User: An arginine juts from a helix among acidic neighbours in this site on PurS, a phosphoribosylformylglycinamidine synthase subunit from Synechococcus. How does an antibody Fv engage it?

Target: MPRFHARVLVSLRPSVLDPAGEATRAASSRLGVEGVNRLRIGKAVELEIEAADADTARSRVELLSDRLLANPVIENWEMELSEIPANGTGQSA

Starting Fv: VH: EVQLQQSGPELVKPGASVKMSCKASGYIFTSYTLHWVKQKPGQGLEWIGYIDPLSGKTKYNEKFKGKATLTSDKSSSTAYMELSSLASEDSAVYYCARFRKARGFLYWGQGTLVTVSA VL: NIMMTQSPSSLAVSAGEKVTMSCKSSQSLYDSDWKSDSLAWYQQKPGQSPKLLIYWGSERYSGVPDRFTGSGSGTDFTLTISSVQAEDLAVYYCHQSLSGWTFGGGTKLEIK

A model of the two together, with the target as the first chain:
């Protein structure tokens, strides 16, 4: 069964307030980092999945993203997909 | 922010070929399949096929096998469709569109008008 | 090979009227993984690219007015516009993505 690595990036929609992001932006100024005009916090989810093909893998990762990993009312998600080589030992990242 | 920018209109003669492009931006090009859709003037939408930029895999509507050839270039984030042996019934607007199972065809290019004229 | 049939092919109504259009598939569009029907509705205004209105049978895409309602299940689907406005002049297409990718023939809506 082919194996796939997926990375799902979940972020708040631009119009949604991000109090943690603003608090972090303010802290960056107190640290002496200048010029940070906007700071938004999201999450990255890494996963591995077995599927017959890339189409099936995408559908399943999309299902996870849309129903579990993100709240689609206030969050956007984007995914990356790559195939894990069979019996590979050099895979990384 | 996701954009699909298609190449400009084409005026071609019967029997010739044409190759049009669809340049993607605002997302990771290899994450999703890019599909092509035909629309003759005053008529409906007809699915042509897709390319998976991750693997280069293509799938075609049986009606367009031998007519359309789909390719892509990862380095330029661009998908291409070539139409061969053009005839008057190939005169149409051709759209590219990004598919996500979660949301269907949310993003479309502006269309490329192909006019086949003797 | 799923066939998609839309009816009527065209209709004309006055602003403020309710419009209902039908989309029928030759097979059930139910996706067992997603537990929903793989059916979308697109609006295409004159001179424009299609726009997504409804996905998964009944889910309204962000920014789509509440007057647009998708309903139905299995093989029979309906798009309803509760109070048609002038800007709703368009052709409406249903589309299935359960097995392959198939558009319906479209329903042209005109405003008197």
């Amino acid at each position: 069964m082919p194996r796939f690595h997926a990375r799902v990036l979940v972020s708040l929609r631009p119009s949604v307030l991000d109090p943690a992001g603003e608090a972090t932006r303010a802290a960056s100024s107190r640290l002496g980092v200048e010029g940070v005009n906007r700071l938004r916090i999201g999450k990255a989810v890494e996963l591995e999945i077995e599927a017959a093909d890339a189409d099936t893998a995408r559908s399943r990762v999309e299902l996870l993203s849309d129903r579990l990993l993100a709240n689609p009312v206030i969050e956007n998600w984007e995914m990356e997909l790559s195939e894990i080589p069979a019996n590979g030992t050099g895979q990384s990242a | 922010e996701v954009q699909l920018q298609q190449s400009g209109p084409e005026l071609v003669k019967p029997g010739a070929s044409v190759k049009m492009s669809c340049k993607a931006s605002g997302y990771i090009f290899t994450s999703y399949t890019l599909h092509w859709v035909k629309q003759k003037p005053g008529q409906g939408l007809e699915w042509i096929g897709y390319i998976d930029p991750l693997s280069g895999k293509t799938k075609y509507n049986e009606k367009f096998k031998g007519k359309a050839t789909l390719t892509s270039d990862k380095s330029s984030s661009t998908a291409y469709m070539e139409l061969s042996s053009l005839a008057s019934e190939d005169s149409a607007v051709y759209y590219c569109a990004r598919f996500r199972k979660a949301r269907g065809f949310l993003y479309w290019g502006q269309g490329t008008l192909v006019t086949v004229s003797a | 090979n799923i066939m998609m049939t839309q009816s009527p092919s065209s209709l004309a109504v006055s602003a403020g009227e309710k419009v209902t259009m039908s989309c029928k598939s030759s097979q059930s569009l139910y996706d067992s993984d997603w537990k929903s029907d793989s059916l979308a509705w697109y609006q295409q205004k004159p001179g424009q690219s299609p726009k997504l209105l409804i996905y998964w049978g009944s889910e309204r895409y962000s920014g789509v007015p509440d007057r647009f309602t998708g309903s139905g299940s299995g093989t029979d689907f309906t798009l309803t516009i509760s109070s048609v406005q002038a800007e709703d002049l368009a052709v409406y297409y249903c589309h299935q993505s359960l097995s392959g990718w198939t558009f319906g023939g479209g329903t042209k809506l005109e405003i008197k």

Model: Numbering runs sequentially along each chain, and residues not marked heavy or light are the target's. That arginine, R58, pairs with heavy D52 and hydrogen-bonds to the backbone of heavy T30 and S31. Its helix also presents D55, E62 and D66, beside a strand running from W77 to E83. All structures here are computed, and each binding change reflects how a structure predictor rates that variant's interface, with nothing measured. Each mutant builds on the best design so far, the template.

User: What happens with K to Y at heavy position 101 and W to L at light 34?

Model: The modelled interface deteriorates. Heavy Y101 gains packing on S59, E62 and L63, but leucine in CDR-L1 loses the tryptophan's hydrogen bond to S59 and its packing on E62 and L63. Heavy A102 also loses its contacts. The starting design remains the template.

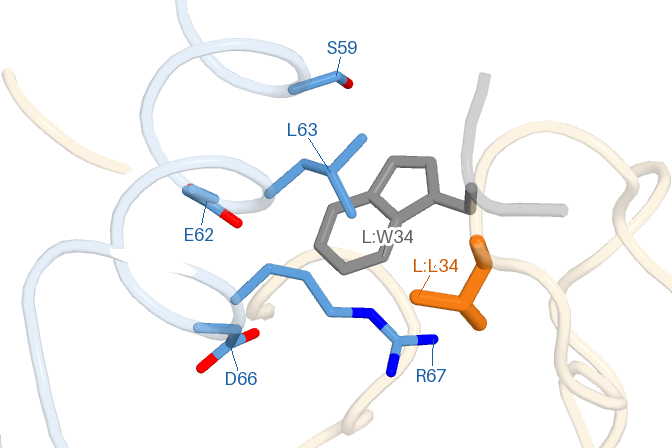
Light W34L near S59, E62, L63 and R67, with the old side chain gray, the new one orange and the target blue. The close-ups each come from a single predicted structure, whose polar contacts are dashed; only those that persist from model to model count as bonds in the text.

User: And R to S at heavy 100, with D to E at light 33?

Model: This pair is predicted to be helpful and becomes the template. In CDR-H3, serine trades the arginine's contacts with W77 for a hydrogen bond to E62. Light E33, one carbon longer than aspartate, forms a salt bridge with R60, previously only grazed. Either mutation could be responsible.

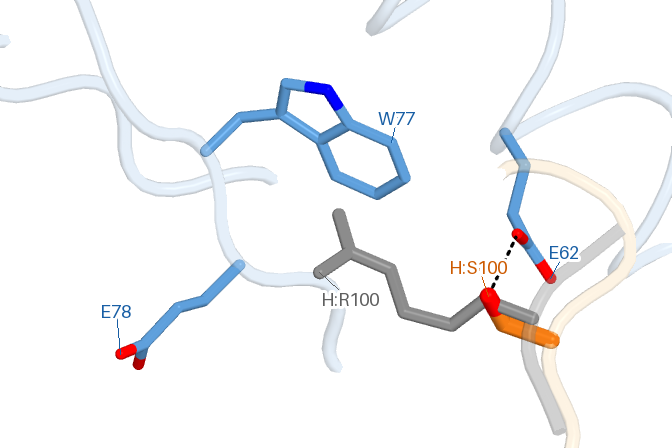
Heavy R100S with E62, W77 and E78.

User: What about Y to N at heavy 32 and L to I at heavy 54?

Model: The prediction is that they are harmful, so the template stays. Heavy I54 packs on L81, but asparagine in CDR-H1 gives up the ring's packing on M79, and heavy S100 loses its bond to E62. Asparagine may be too short to reach the strand.

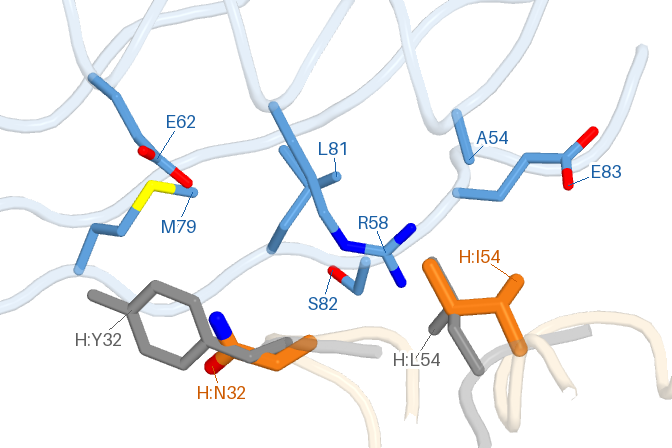
Heavy Y32N and L54I near R58, M79 and L81.

User: Suppose S becomes V at heavy 31, and S reverts to R at heavy 100?

Model: The modelled interface deteriorates sharply. Valine packs on M79 and E80 but has no hydroxyl to bond with the M79 backbone. Arginine exchanges the E62 bond for contacts with W77 and E78, while heavy T30 lets go of R58. Even a new salt bridge, to E78, apparently fails to compensate.

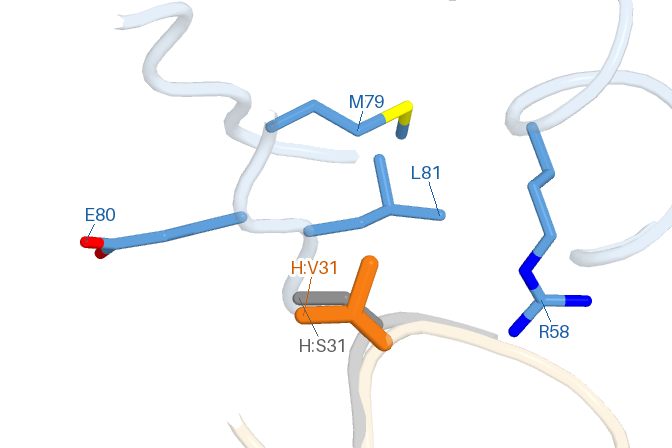
Heavy S31V beside R58, M79 and E80.

User: How about S to M at heavy 31 and D to E at heavy 52?

Model: They are predicted to be very harmful. The template's serine bonds to the M79 backbone and its aspartate pairs with R58. Both replacements are longer and might crowd that area, but the mutant cannot be placed reliably, so its contacts offer no explanation.

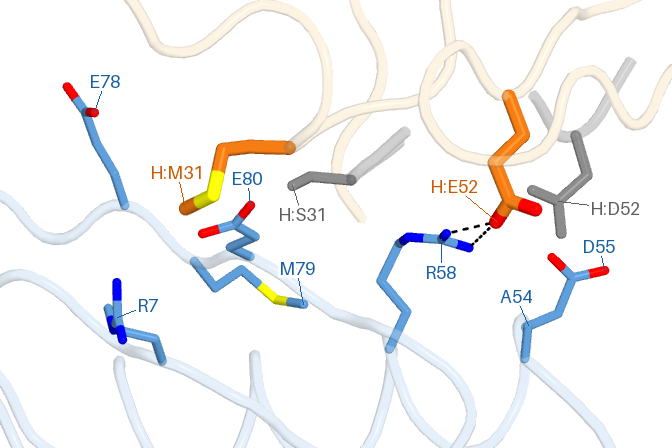
Heavy S31M and D52E with D55, R58 and M79.

User: What of I to R at heavy 28 and A to F at heavy 102?

Model: The modelled interface holds about level, and the template is unchanged. Heavy R28 adds a salt bridge to E80, and heavy F102 extends its packing to D66. Meanwhile, the bridges from heavy K57 to D55 and heavy R103 to D66 disappear, perhaps cancelling those gains.

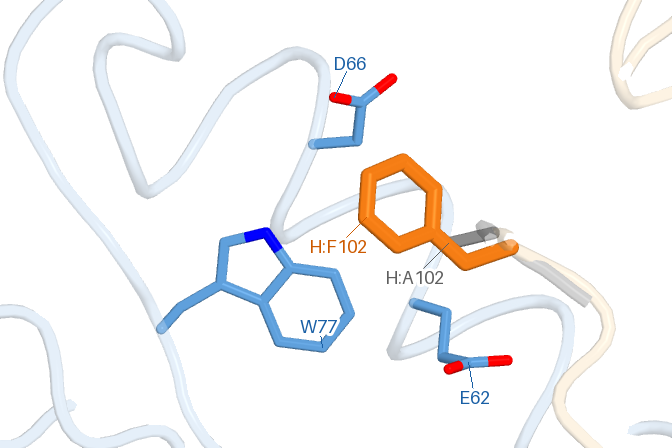
Heavy A102F against E62, D66 and W77.

User: And D to F at heavy 52, with L to Y at heavy 54?

Model: The modelled interface deteriorates greatly. These CDR-H2 rings both pack on A54, and the tyrosine reaches S82 and E83. However, the R58 salt bridge goes, along with the backbone bonds from heavy T30 and S31. Extra packing seems a poor substitute for that polar network.

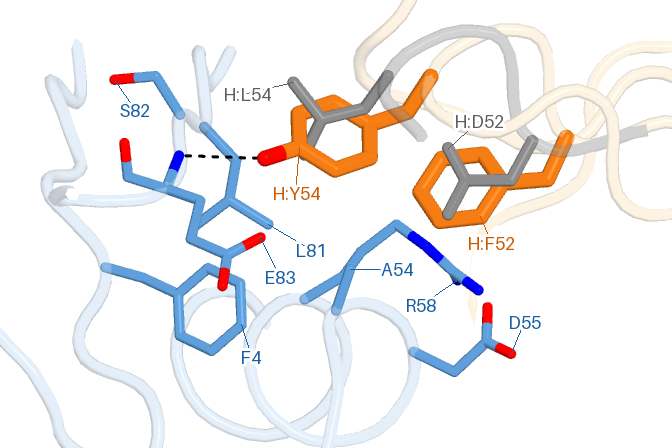
Heavy D52F and L54Y near A54, D55, R58 and E83.

User: What follows from S to N at heavy 31 and Y to S at heavy 50?

Model: The pair is predicted to be harmless but no better, so it is not kept. Asparagine preserves the bonds to R58 and M79 and adds one to the L81 backbone, suggesting that small polar residues fit here. Heavy S50 loses the tyrosine's bond to D55, whose salt bridge passes from heavy K57 to heavy K59.

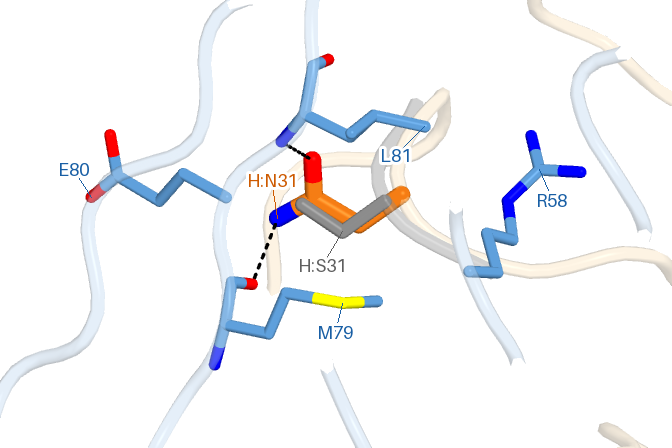
Heavy S31N with R58, M79, E80 and L81.

User: How do T to E at heavy 33 and D to E at heavy 52 fare?

Model: Considerable harm is predicted. Heavy E52 still pairs with R58, but heavy E33 brings a second negative charge close to D55, where threonine made little contact. Heavy T30 and S100 lose their hydrogen bonds. Repulsion and added length plausibly disturb the fit.

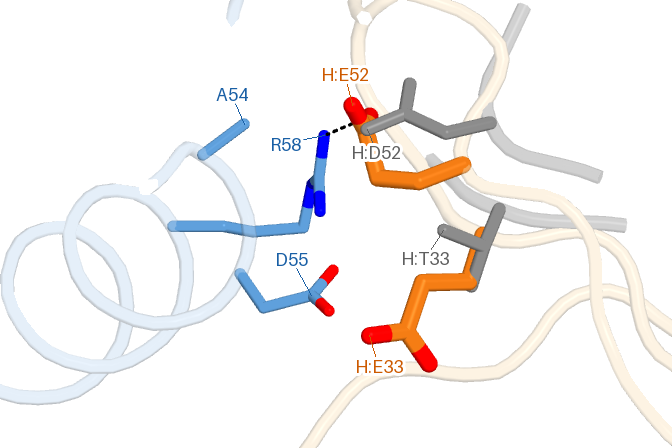
Heavy T33E and D52E around D55 and R58.

User: What about K to Y at heavy 101, this time with G to A at light 57?

Model: The modelled interface improves, giving a new template. Lysine packed only on S59, whereas the flat ring lies along D55, R58, S59 and E62, keeping the backbone bond to E62. Heavy S100 loses its own bond there. Light A57 makes no steady contact, though an indirect contribution remains possible. Unlike the earlier tyrosine mutant, this one retains light W34.

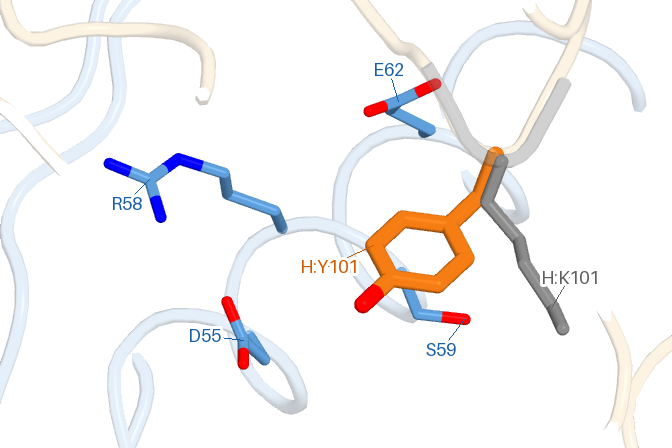
Heavy K101Y along D55, R58, S59 and E62.

User: And W to R at light 34, with S to N at light 62?

Model: That combination is predicted to be harmful. Arginine still touches S59, L63 and R67 but stops packing on E62, while light N62 gains a hydrogen bond to R13. Both mutants lacking the tryptophan fall behind, hinting that its broad ring suits this part of the helix.

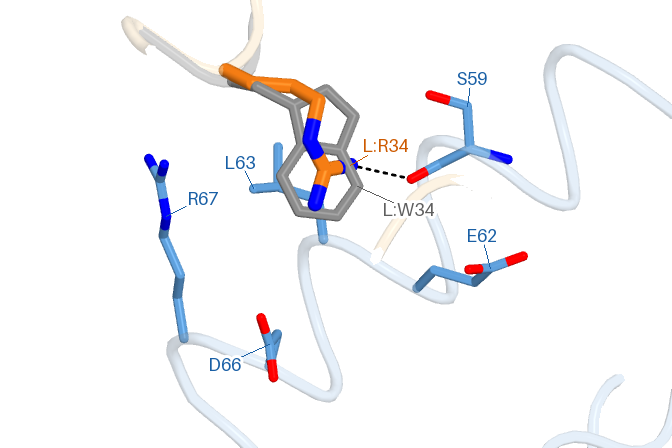
Light W34R beside S59, E62, L63 and R67.

User: Take three heavy mutations: I to T at 28, S to Y at 100 and Y to R at 101.

Model: Together they make the modelled interface deteriorate. Heavy T28 adds a hydrogen bond to E80, and heavy Y100 packs on E62 and W77. Heavy R101 keeps only the backbone bond to E62, so the lost packing along the helix may outweigh those additions.

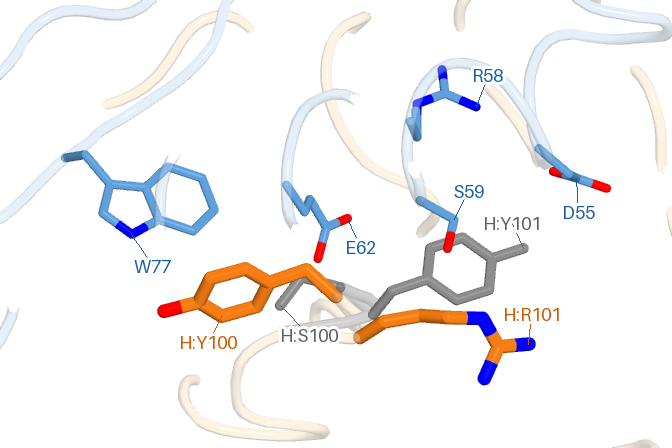
Heavy S100Y and Y101R near R58, E62 and W77.

User: What about I to V at heavy 28, L to I at heavy 34 and Y to R at heavy 50?

Model: These are predicted to be helpful, and all three enter the template. Heavy R50 replaces a hydrogen bond to D55 with a salt bridge, despite sitting near the like-charged R58, and heavy K59 takes over from heavy K57. Heavy V28 still packs on E80, and heavy I34 has no steady contact. Charge pairing is a plausible cause, but is not isolated.

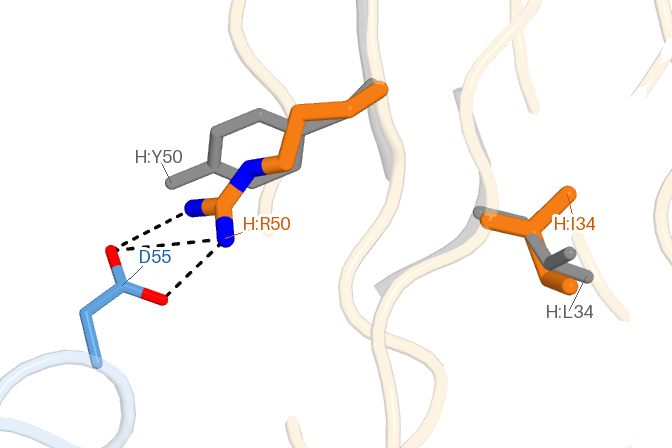
Heavy Y50R and L34I, with D55.

User: What do D to Y at heavy 52 and R to H at heavy 98 do?

Model: The modelled interface deteriorates. Tyrosine packs on R58 and hydrogen-bonds to it, but cannot form the salt bridge, and heavy T30 and S31 lose their bonds to R58. The shorter histidine also drops the arginine's bridge to E78. Either loss could matter.

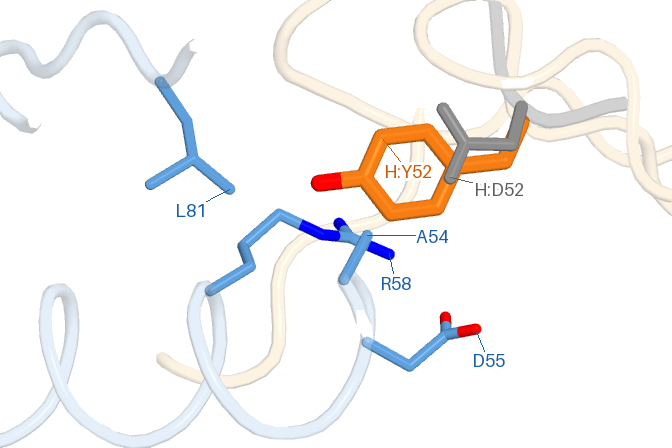
Heavy D52Y with A54, D55, R58 and L81.

User: And Y to V at heavy 32, with R to M at heavy 103?

Model: They are predicted to be strongly harmful. Valine loses the tyrosine's packing and hydrogen bonds at E78 and M79, and uncharged methionine abandons the salt bridge to D66. The Fv thus gives up contacts on both strand and helix, which probably explains the size of the drop.

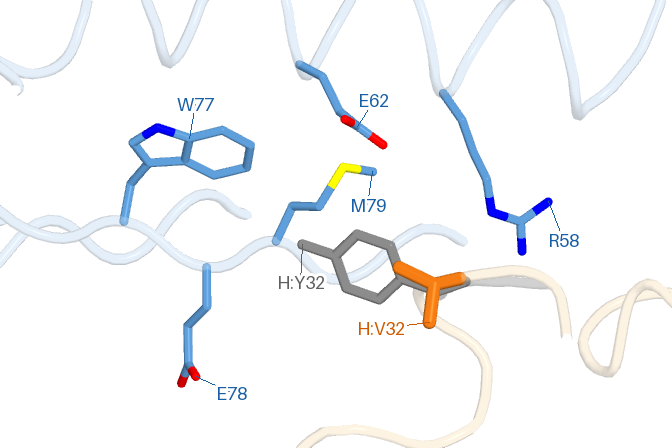
Heavy Y32V near R58, E78 and M79.

User: Which design comes out best, and what does this target want?

Model: The best carries heavy I28V, L34I, Y50R, R100S and K101Y, with light D33E and G57A. Its interface is confidently modelled and predicted to be far better than the starting one.

Final Fv: VH: EVQLQQSGPELVKPGASVKMSCKASGYVFTSYTIHWVKQKPGQGLEWIGRIDPLSGKTKYNEKFKGKATLTSDKSSSTAYMELSSLASEDSAVYYCARFSYARGFLYWGQGTLVTVSA VL: NIMMTQSPSSLAVSAGEKVTMSCKSSQSLYDSEWKSDSLAWYQQKPGQSPKLLIYWASERYSGVPDRFTGSGSGTDFTLTISSVQAEDLAVYYCHQSLSGWTFGGGTKLEIK

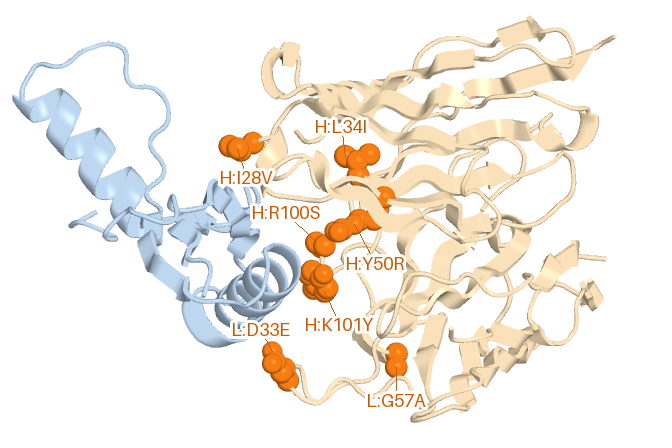
The final complex, with the target pale blue, the binder pale orange and changed side chains as orange spheres.

Because the mutations come in groups, individual preferences are inferences. Around R58, the predictions favor aspartate at heavy 52, backbone bonds from heavy 30 and 31, and a small polar side chain at heavy 31. They favor rings at heavy Y32 against the strand, and at heavy Y101 and light W34 along the helix, with a small residue at heavy 100.

Complementary charges surround these contacts: heavy R50 and K59 for D55, heavy R98 for E78, heavy R103 for D66, and light E33 for R60. The predictions argue against longer or aromatic residues at heavy 52, hydrophobic ones at heavy 31, another acid near D55, and giving up any of the three rings.